Side-chain replacements in a nanobody modelled against the toxin RelE

A tyrosine on one helix marks the site studied here on RelE, an addiction module toxin from Alphaproteobacteria. The site also takes in a second helix, a strand and nearby loop residues. The binder is a nanobody (VHH).

Target sequence, possibly one domain of the protein: MKAQWTIVLTESSIKEINKMGKSENERIQRFLYEKLLGSDDPRIFGKKLTGPLHQFWSYRVGDYRIISKIKDDVLTIIVVRVGHRKDVYEQEITH

Starting binder sequence: DVQLVESGGGLVQPGGSLRLSCAASESISSILLLAWYRQGPGEQRELVAVITSDGSAKYADSVKGRFTISRDNAKNMVYLLMSNLRPEDTAVYYCNRFWMLPWGQGTQVTVSS

Co-folded model of the target and the binder:
């Protein structure tokens, strides 16, 4: 049986997705469903971040980015941020 | 905004079956992804099943082969057919659009002898 990864969204990431326009929301949902949910290797579709964000992974959907933590021990992709590429990294820097 | 109301829960013996229903306040035909979630006592809410607008579906490993999600766009209904139920399936079950707010009241399923 292949490993099957699941997705959990933080409350903040759900709010970010819910603020998007309908078409962009659907693009994000389609990516989560088609590429990440049930995958056997969630890293294939993403890029590991560097510097202060080295513990996170980024997935690209058009001009938007999905920032995630990957938890191997529970086979779970935790989506922590969703935002436009111009903004999504700055919010984490200003913590 | 679409309201989704869960029903059909109850007390059932191990090995039994239930069908959960989810009634939508508006047409669901244009909604891309609809899902069932569950939350057991002291647990986090987990995704159980998700169905696309064209009818394809994905399931949590813990319920594969036992649960079937379906949607009836004409009746604005989403269903979860649960068979071969086990005590660990005991939870409040929620129906919603895929990772959207708000959550409904849910419907309690209790599997116990």

All structures and all gains or losses in binding are computed predictions, with no experiment to confirm them. Numbering runs sequentially along each chain and follows no antibody scheme. Each candidate carries replacements in the template, the best binder so far, and is compared with it.

In the starting model, binder L33 in CDR1 and V50, T52 and K58 in CDR2 surround the tyrosine, target Y33. Binder residues 98 to 101, in CDR3, reach target V8, L9, I14, N18 and Q29, while framework residues meet target Q4 and L37.

The candidate L33→N + K58→S scores far below the template. Binder L33 lies against target Q29 and Y33, and K58 both rests on target Y33 and L37 and hydrogen bonds to their backbone. Asparagine offers less nonpolar surface, and serine probably cannot span the distance. The candidate has no reliable docked position, and either replacement could be responsible.

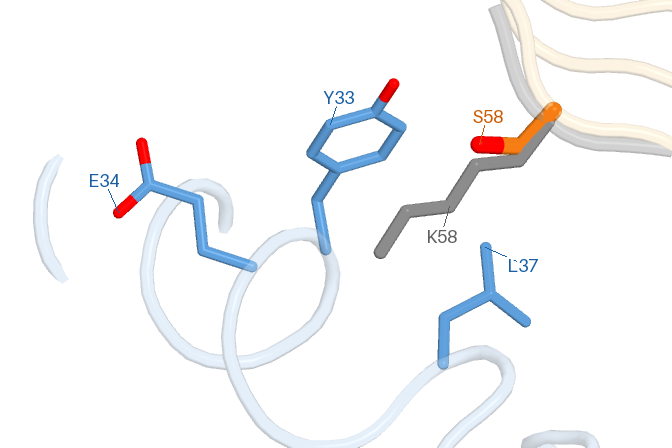
K58→S laid onto the earlier design's pose beside target Y33, E34 and L37, with the old side chain gray, the new one orange and target residues blue. Throughout, dashed lines are the polar contacts of just the one model drawn; a bond that most other predictions lack is treated as absent in the text.

K58→L + W99→V falls far below the template. Leucine keeps a hydrocarbon chain but has no amine to donate hydrogen bonds. Valine is much smaller than binder W99, whose rings cover target V8 and L9 on the strand. Two separate parts of the interface are altered at once, and the model no longer settles on a binding mode.

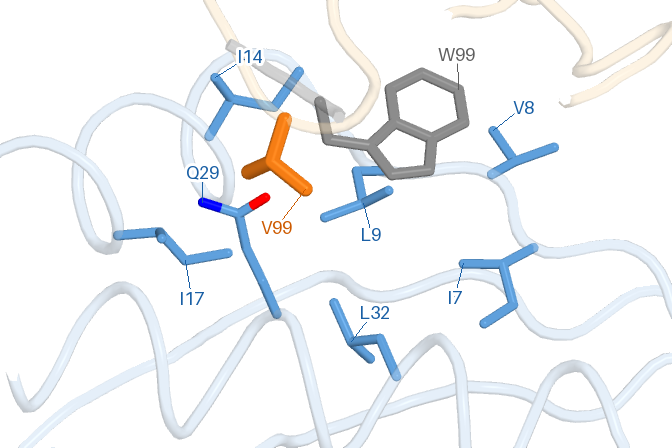
W99→V among target I7, V8, L9 and I14.

With V50→L + A57→L, the score is far below the template's. Binder V50 sits against target Y33, and A57 only grazes it. Both replacements add bulk and may crowd the tyrosine, although the docking is too uncertain to show this.

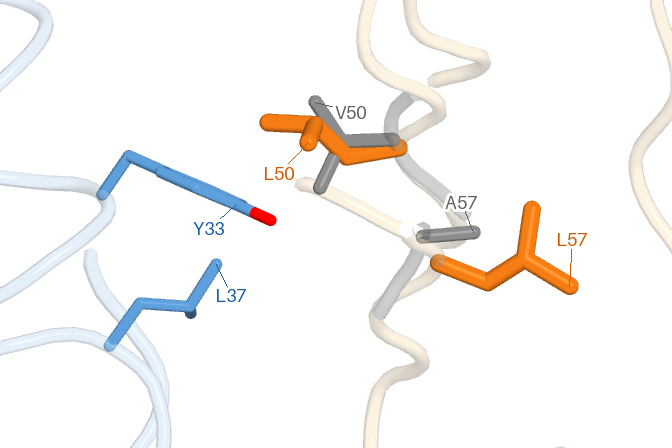
V50→L + A57→L near target Y33 and L37.

L33→I + T52→W also scores far below the template. Both original side chains touch target Y33. Isoleucine branches closer to the backbone than leucine, and tryptophan needs much more room than threonine. A poorer fit around the ring is plausible, but no dependable complex emerges to confirm it.

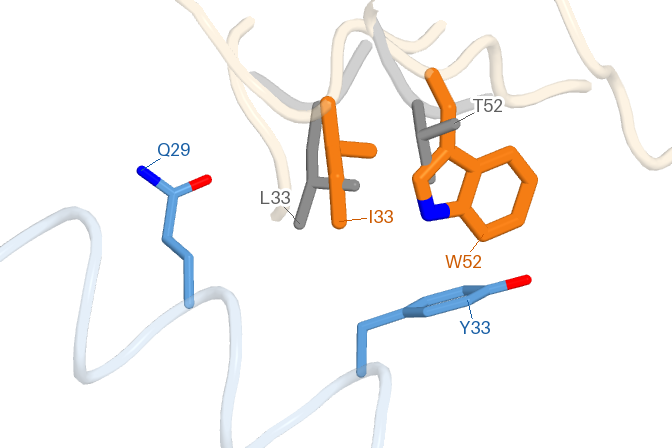
L33→I + T52→W beside target Q29 and Y33.

For L33→S + K58→G, the result lies far below the template. Serine removes most of the side chain that meets target Q29 and Y33, and glycine removes the whole of the one that bonds to the target backbone. The binder's placement becomes uncertain, as it did when these two positions were shortened before.

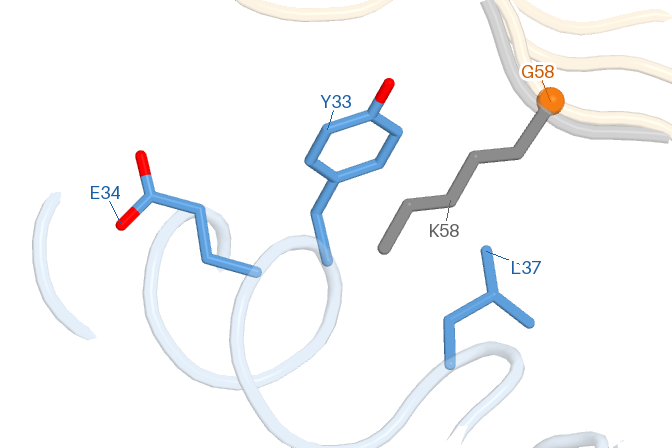
K58→G laid onto the earlier design's pose, with target Y33, E34 and L37.

L33→F + A57→T scores above the template. Binder F33 keeps the leucine's contacts with target Q29 and Y33 and extends to R30, while T57 remains at the margin. CDR3 also engages more closely: binder F98 now meets target Y33, and backbone hydrogen bonds link F98 to target Q29 and binder L101 to target N18. The broad phenyl ring is the likelier cause, since it can cover more of the helix, though it is not tested alone. Both replacements enter the template.

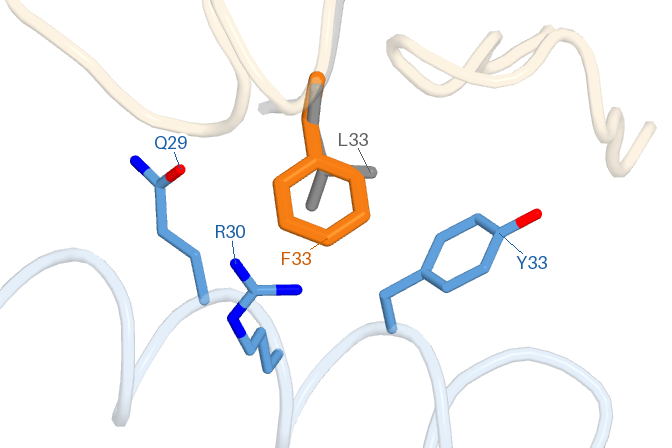
L33→F against target Q29, R30 and Y33.

The pair L32→D + F98→Y scores far below this new template. In CDR1, binder D32 forms a salt bridge with target R30 but gives up the leucine's contact with target E26, whose negative charge may repel it. Binder Y98 keeps the backbone bond to target Q29 but loses target L32, perhaps because a hydroxyl suits that nonpolar spot poorly. Binder W99 also leaves target V8. Neither the salt bridge nor a new hydrogen bond from binder S56 to target Y33 appears to compensate.

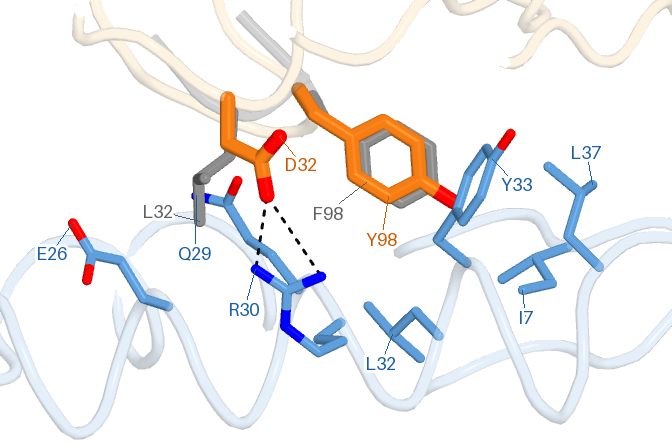
L32→D + F98→Y with target E26, Q29, R30, L32 and Y33.

V50→S + L101→F comes in far below the template. Serine puts a small polar group where valine meets target Y33. Binder L101 fits against target I14, K15 and N18, where a rigid ring may be harder to accommodate. With no trustworthy pose, the two effects cannot be separated.

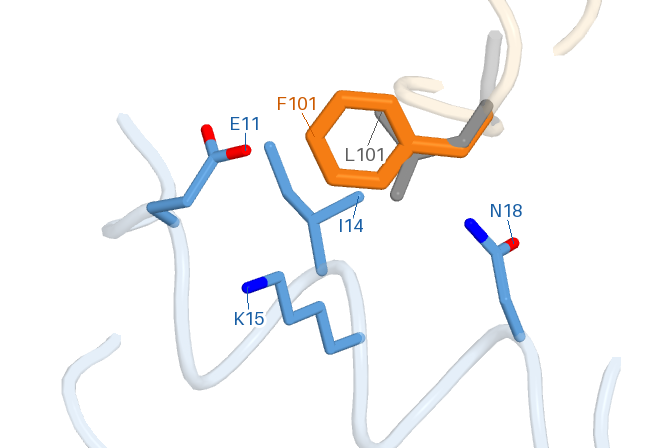
L101→F beside target E11, I14, K15 and N18.

V50→A + M100→Y scores about level with the template. Alanine still touches target Y33, and tyrosine rests against target N18 as methionine did. Binder F98 gains target L37, but framework D61 leaves target Q4 and binder L101 loses its backbone bond to target N18. These shifts may roughly cancel, and the template is kept.

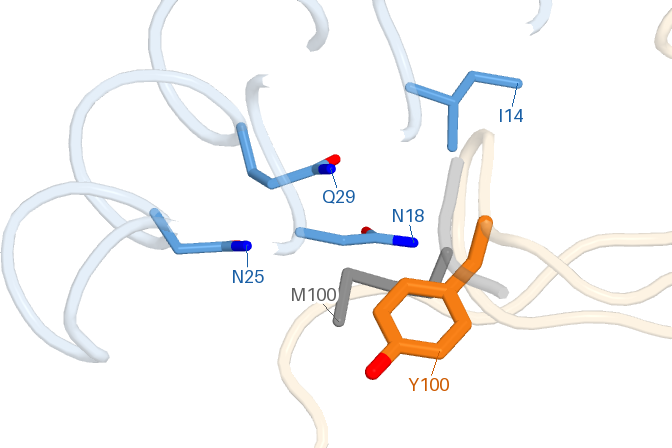
M100→Y near target I14, N18, N25 and Q29.

F98→W + M100→R places below the template. Binder W98 meets target L32, Y33 and L37 but loses target Q29, including the backbone bond, which suggests that the larger ring shifts the loop. Binder R100 adds a hydrogen bond to target N18, and S56 one to target Y33. However, the backbone bond from binder L101 to N18 disappears, as does the contact of W99 with target V8.

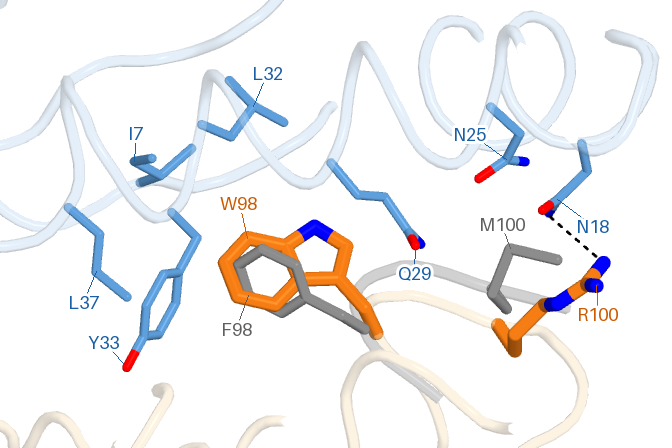
F98→W + M100→R with target N18, Q29, L32, Y33 and L37.

The score of F33→L + K58→I is far below the template's. Leucine undoes the ring that reaches target R30, and isoleucine cannot reproduce the lysine's bonds to the target backbone. The complex is no longer well defined. Because the starting binder docks with leucine at 33, suspicion falls mainly on position 58.

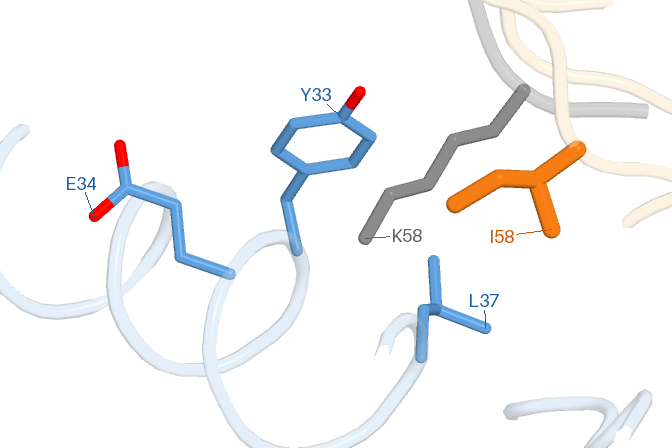
K58→I beside target Y33, E34 and L37.

K58→I + L101→G likewise scores far below the template and leaves the docking unresolved. Besides removing the amine at 58, it strips away the side chain that meets target I14 and K15. Glycine may also loosen CDR3, making the backbone bond to target N18 harder to maintain.

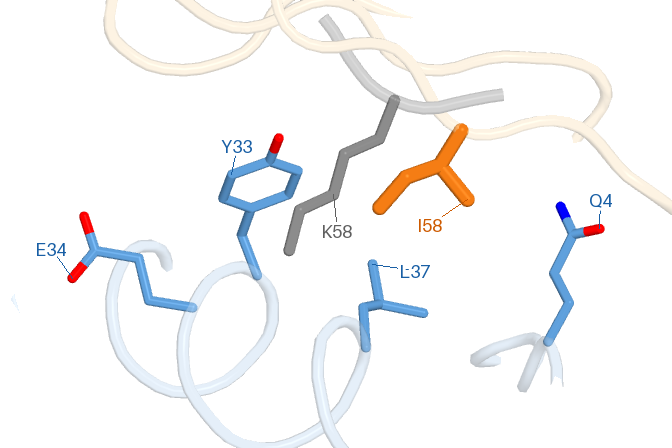
K58→I with target Q4, Y33, E34 and L37.

K58→R + L101→P ends up far below the template, again without a credible pose. Arginine preserves the positive charge, but its wide, flat tip may not fit where lysine meets the backbone of target Y33 and L37. Proline constrains CDR3 and lacks a backbone NH, which could disrupt the bond to target N18. The pairing leaves open whether arginine alone would be tolerated.

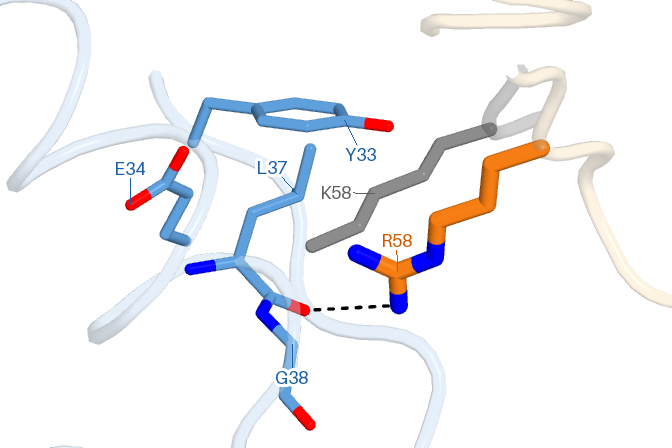
K58→R near target Y33, E34, L37 and G38.

With W99→L + M100→W, the candidate scores far below the template. Binder W99 spans target I7, V8, L9 and I14. Leucine retains only L9 of these, turning toward target I17, Q29 and L32 and making a backbone bond to N18. Binder W100 merely brushes the target, and hydrogen bonds are lost between binder F98 and target Q29 and between framework K64 and target Q4. The rearrangement suggests that the large ring at 99 helps seat CDR3 against the strand.

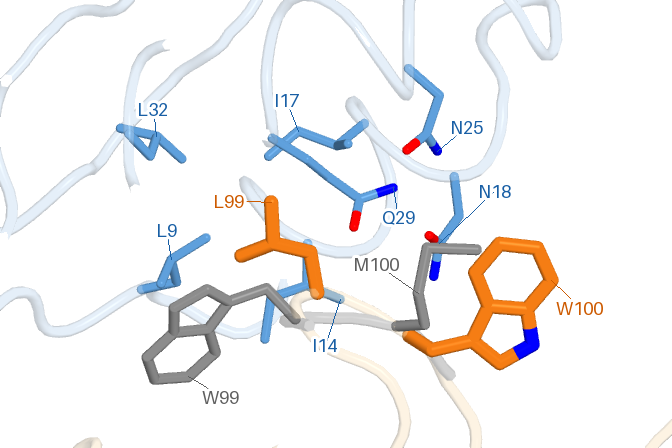
W99→L + M100→W among target L9, I14, I17, N18 and Q29.

F98→I + L101→S scores far below the template. Isoleucine lacks the flat face that binder F98 presents to target Q29, L32 and Y33, and serine offers little to target I14. Both shrink the nonpolar surface of CDR3, which may explain why no convincing complex is found.

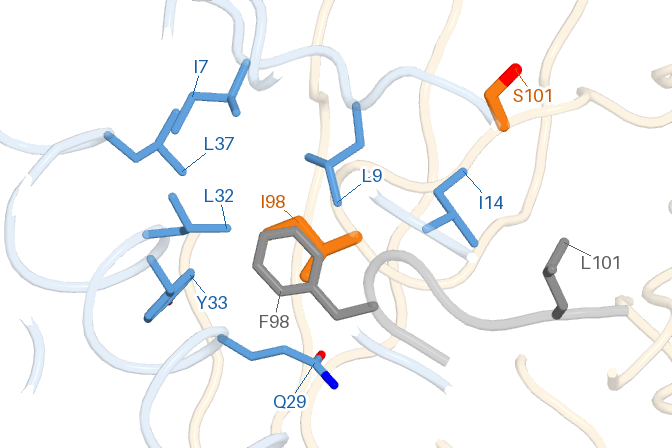
F98→I + L101→S with target I14, Q29, L32 and Y33.

L32→Q + F33→Y scores roughly even with the template. Binder Q32 makes no lasting contact, whereas the leucine meets target E26 and R30. The new binder tyrosine covers target Q29, R30 and Y33 just as phenylalanine does, and binder F98 gains target L37. Position 33 thus seems to accept either ring, and the contacts at binder position 32 appear dispensable here. Neither replacement is kept.

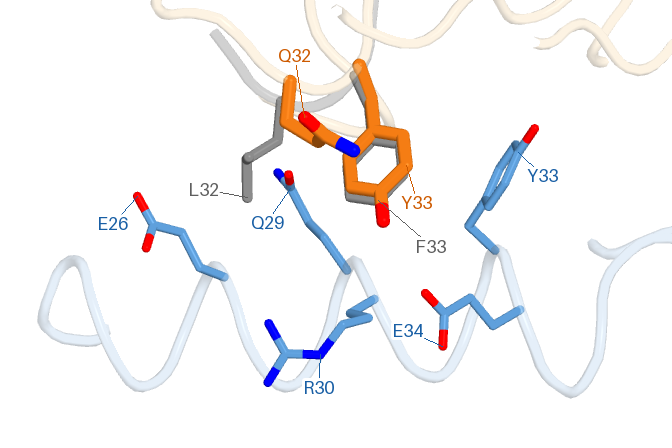
L32→Q + F33→Y beside target E26, Q29, R30 and Y33.

For T52→S + M100→Y, the score is above the template's. Serine largely withdraws from target Y33, and nearby binder S56 gains a hydrogen bond to that residue, possibly because losing a methyl group makes room. Binder Y100 keeps the contact with target N18. The same tyrosine brought no net gain alongside V50→A, so either S52 helps here or A50 masked a benefit there. Both replacements are carried into the template.

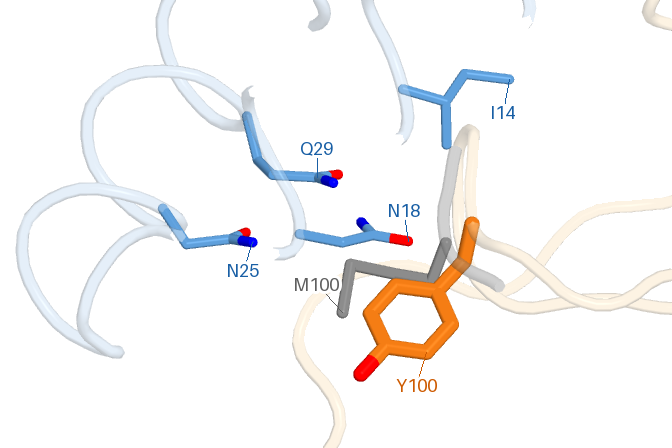
M100→Y with target I14, N18, N25 and Q29.

F33→L + S56→P scores below the updated template. Leucine loses target R30, and binder F98 loses target Y33, reversing gains that arrived with F33. Proline in CDR2 keeps a backbone bond to target Y33 but has no hydroxyl for the serine's other hydrogen bond. New contacts of binder S52 with target Y33 and binder L101 with target E11 apparently fail to offset these losses.

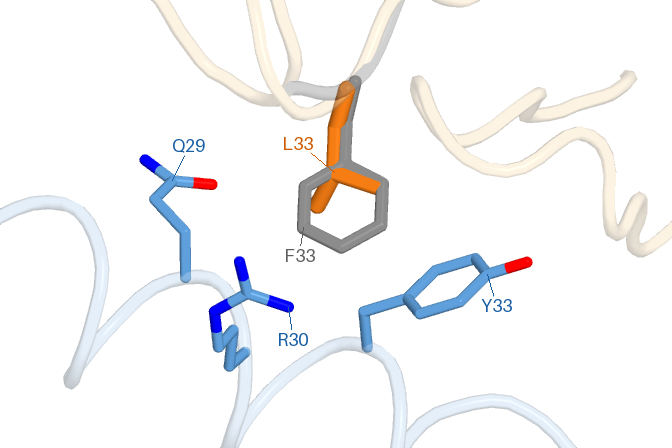
F33→L against target Q29, R30 and Y33.

S52→W + F98→L lands far below the template. Binder W52 contacts target Y33 and E34 and hydrogen bonds to E34, but binder S56 and K58 lose hydrogen bonds to Y33, and framework L47 leaves target L37. Binder L98 keeps the backbone bond to target Q29 and contact with Y33, yet no longer reaches target I7, L32 or L37. Although binder W99 picks up target N18, Q29 and L32, bulk at 52 and a smaller side chain at 98 together seem to unsettle the fit.

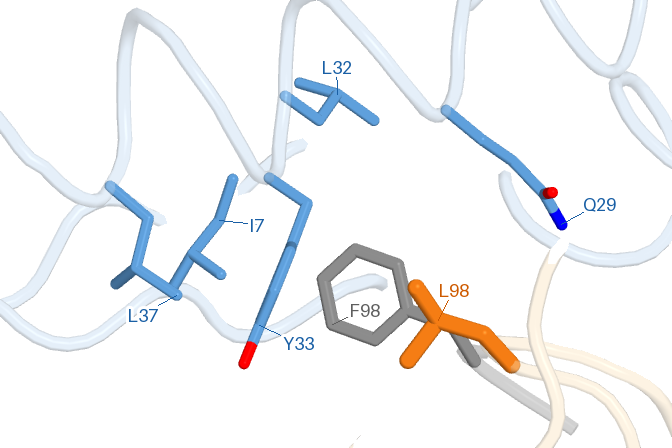
F98→L among target I7, Q29, L32, Y33 and L37.

The best design carries L33→F + T52→S + A57→T + M100→Y. It scores far above the starting binder, and its interface is predicted with confidence.

Final binder sequence: DVQLVESGGGLVQPGGSLRLSCAASESISSILFLAWYRQGPGEQRELVAVISSDGSTKYADSVKGRFTISRDNAKNMVYLLMSNLRPEDTAVYYCNRFWYLPWGQGTQVTVSS

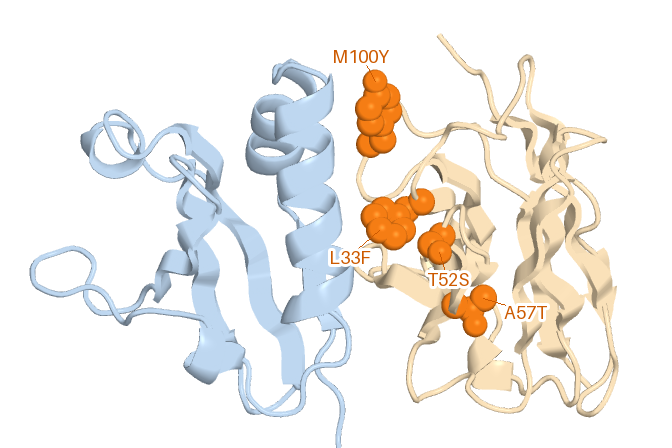
The whole final complex, with the target pale blue, the binder pale orange and side chains that differ from the start as orange spheres.

The predictions favor a binder that encloses target Y33 and covers the nonpolar patch beside it. Around the tyrosine, they favor phenylalanine or tyrosine at binder position 33, small side chains at 50 and 52, a serine at 56 for hydrogen bonding, and a lysine at 58 that reaches the backbone of target Y33 and L37. In CDR3 they favor F98 against target I7, Q29, L32, Y33 and L37, W99 across target I7, V8, L9 and I14, and L101 against target I14 and K15 with a backbone bond to N18. Binder position 100 is more permissive, accommodating methionine or tyrosine beside target N18.

The predictions disfavor tryptophan at binder position 52, and every candidate that replaces K58, F98, W99 or L101 scores below its template. An added salt bridge or hydrogen bond does not make up for lost nonpolar contact in these models. Because all replacements come in pairs, these preferences are inferred from recurring patterns, and the contribution of each single residue remains uncertain.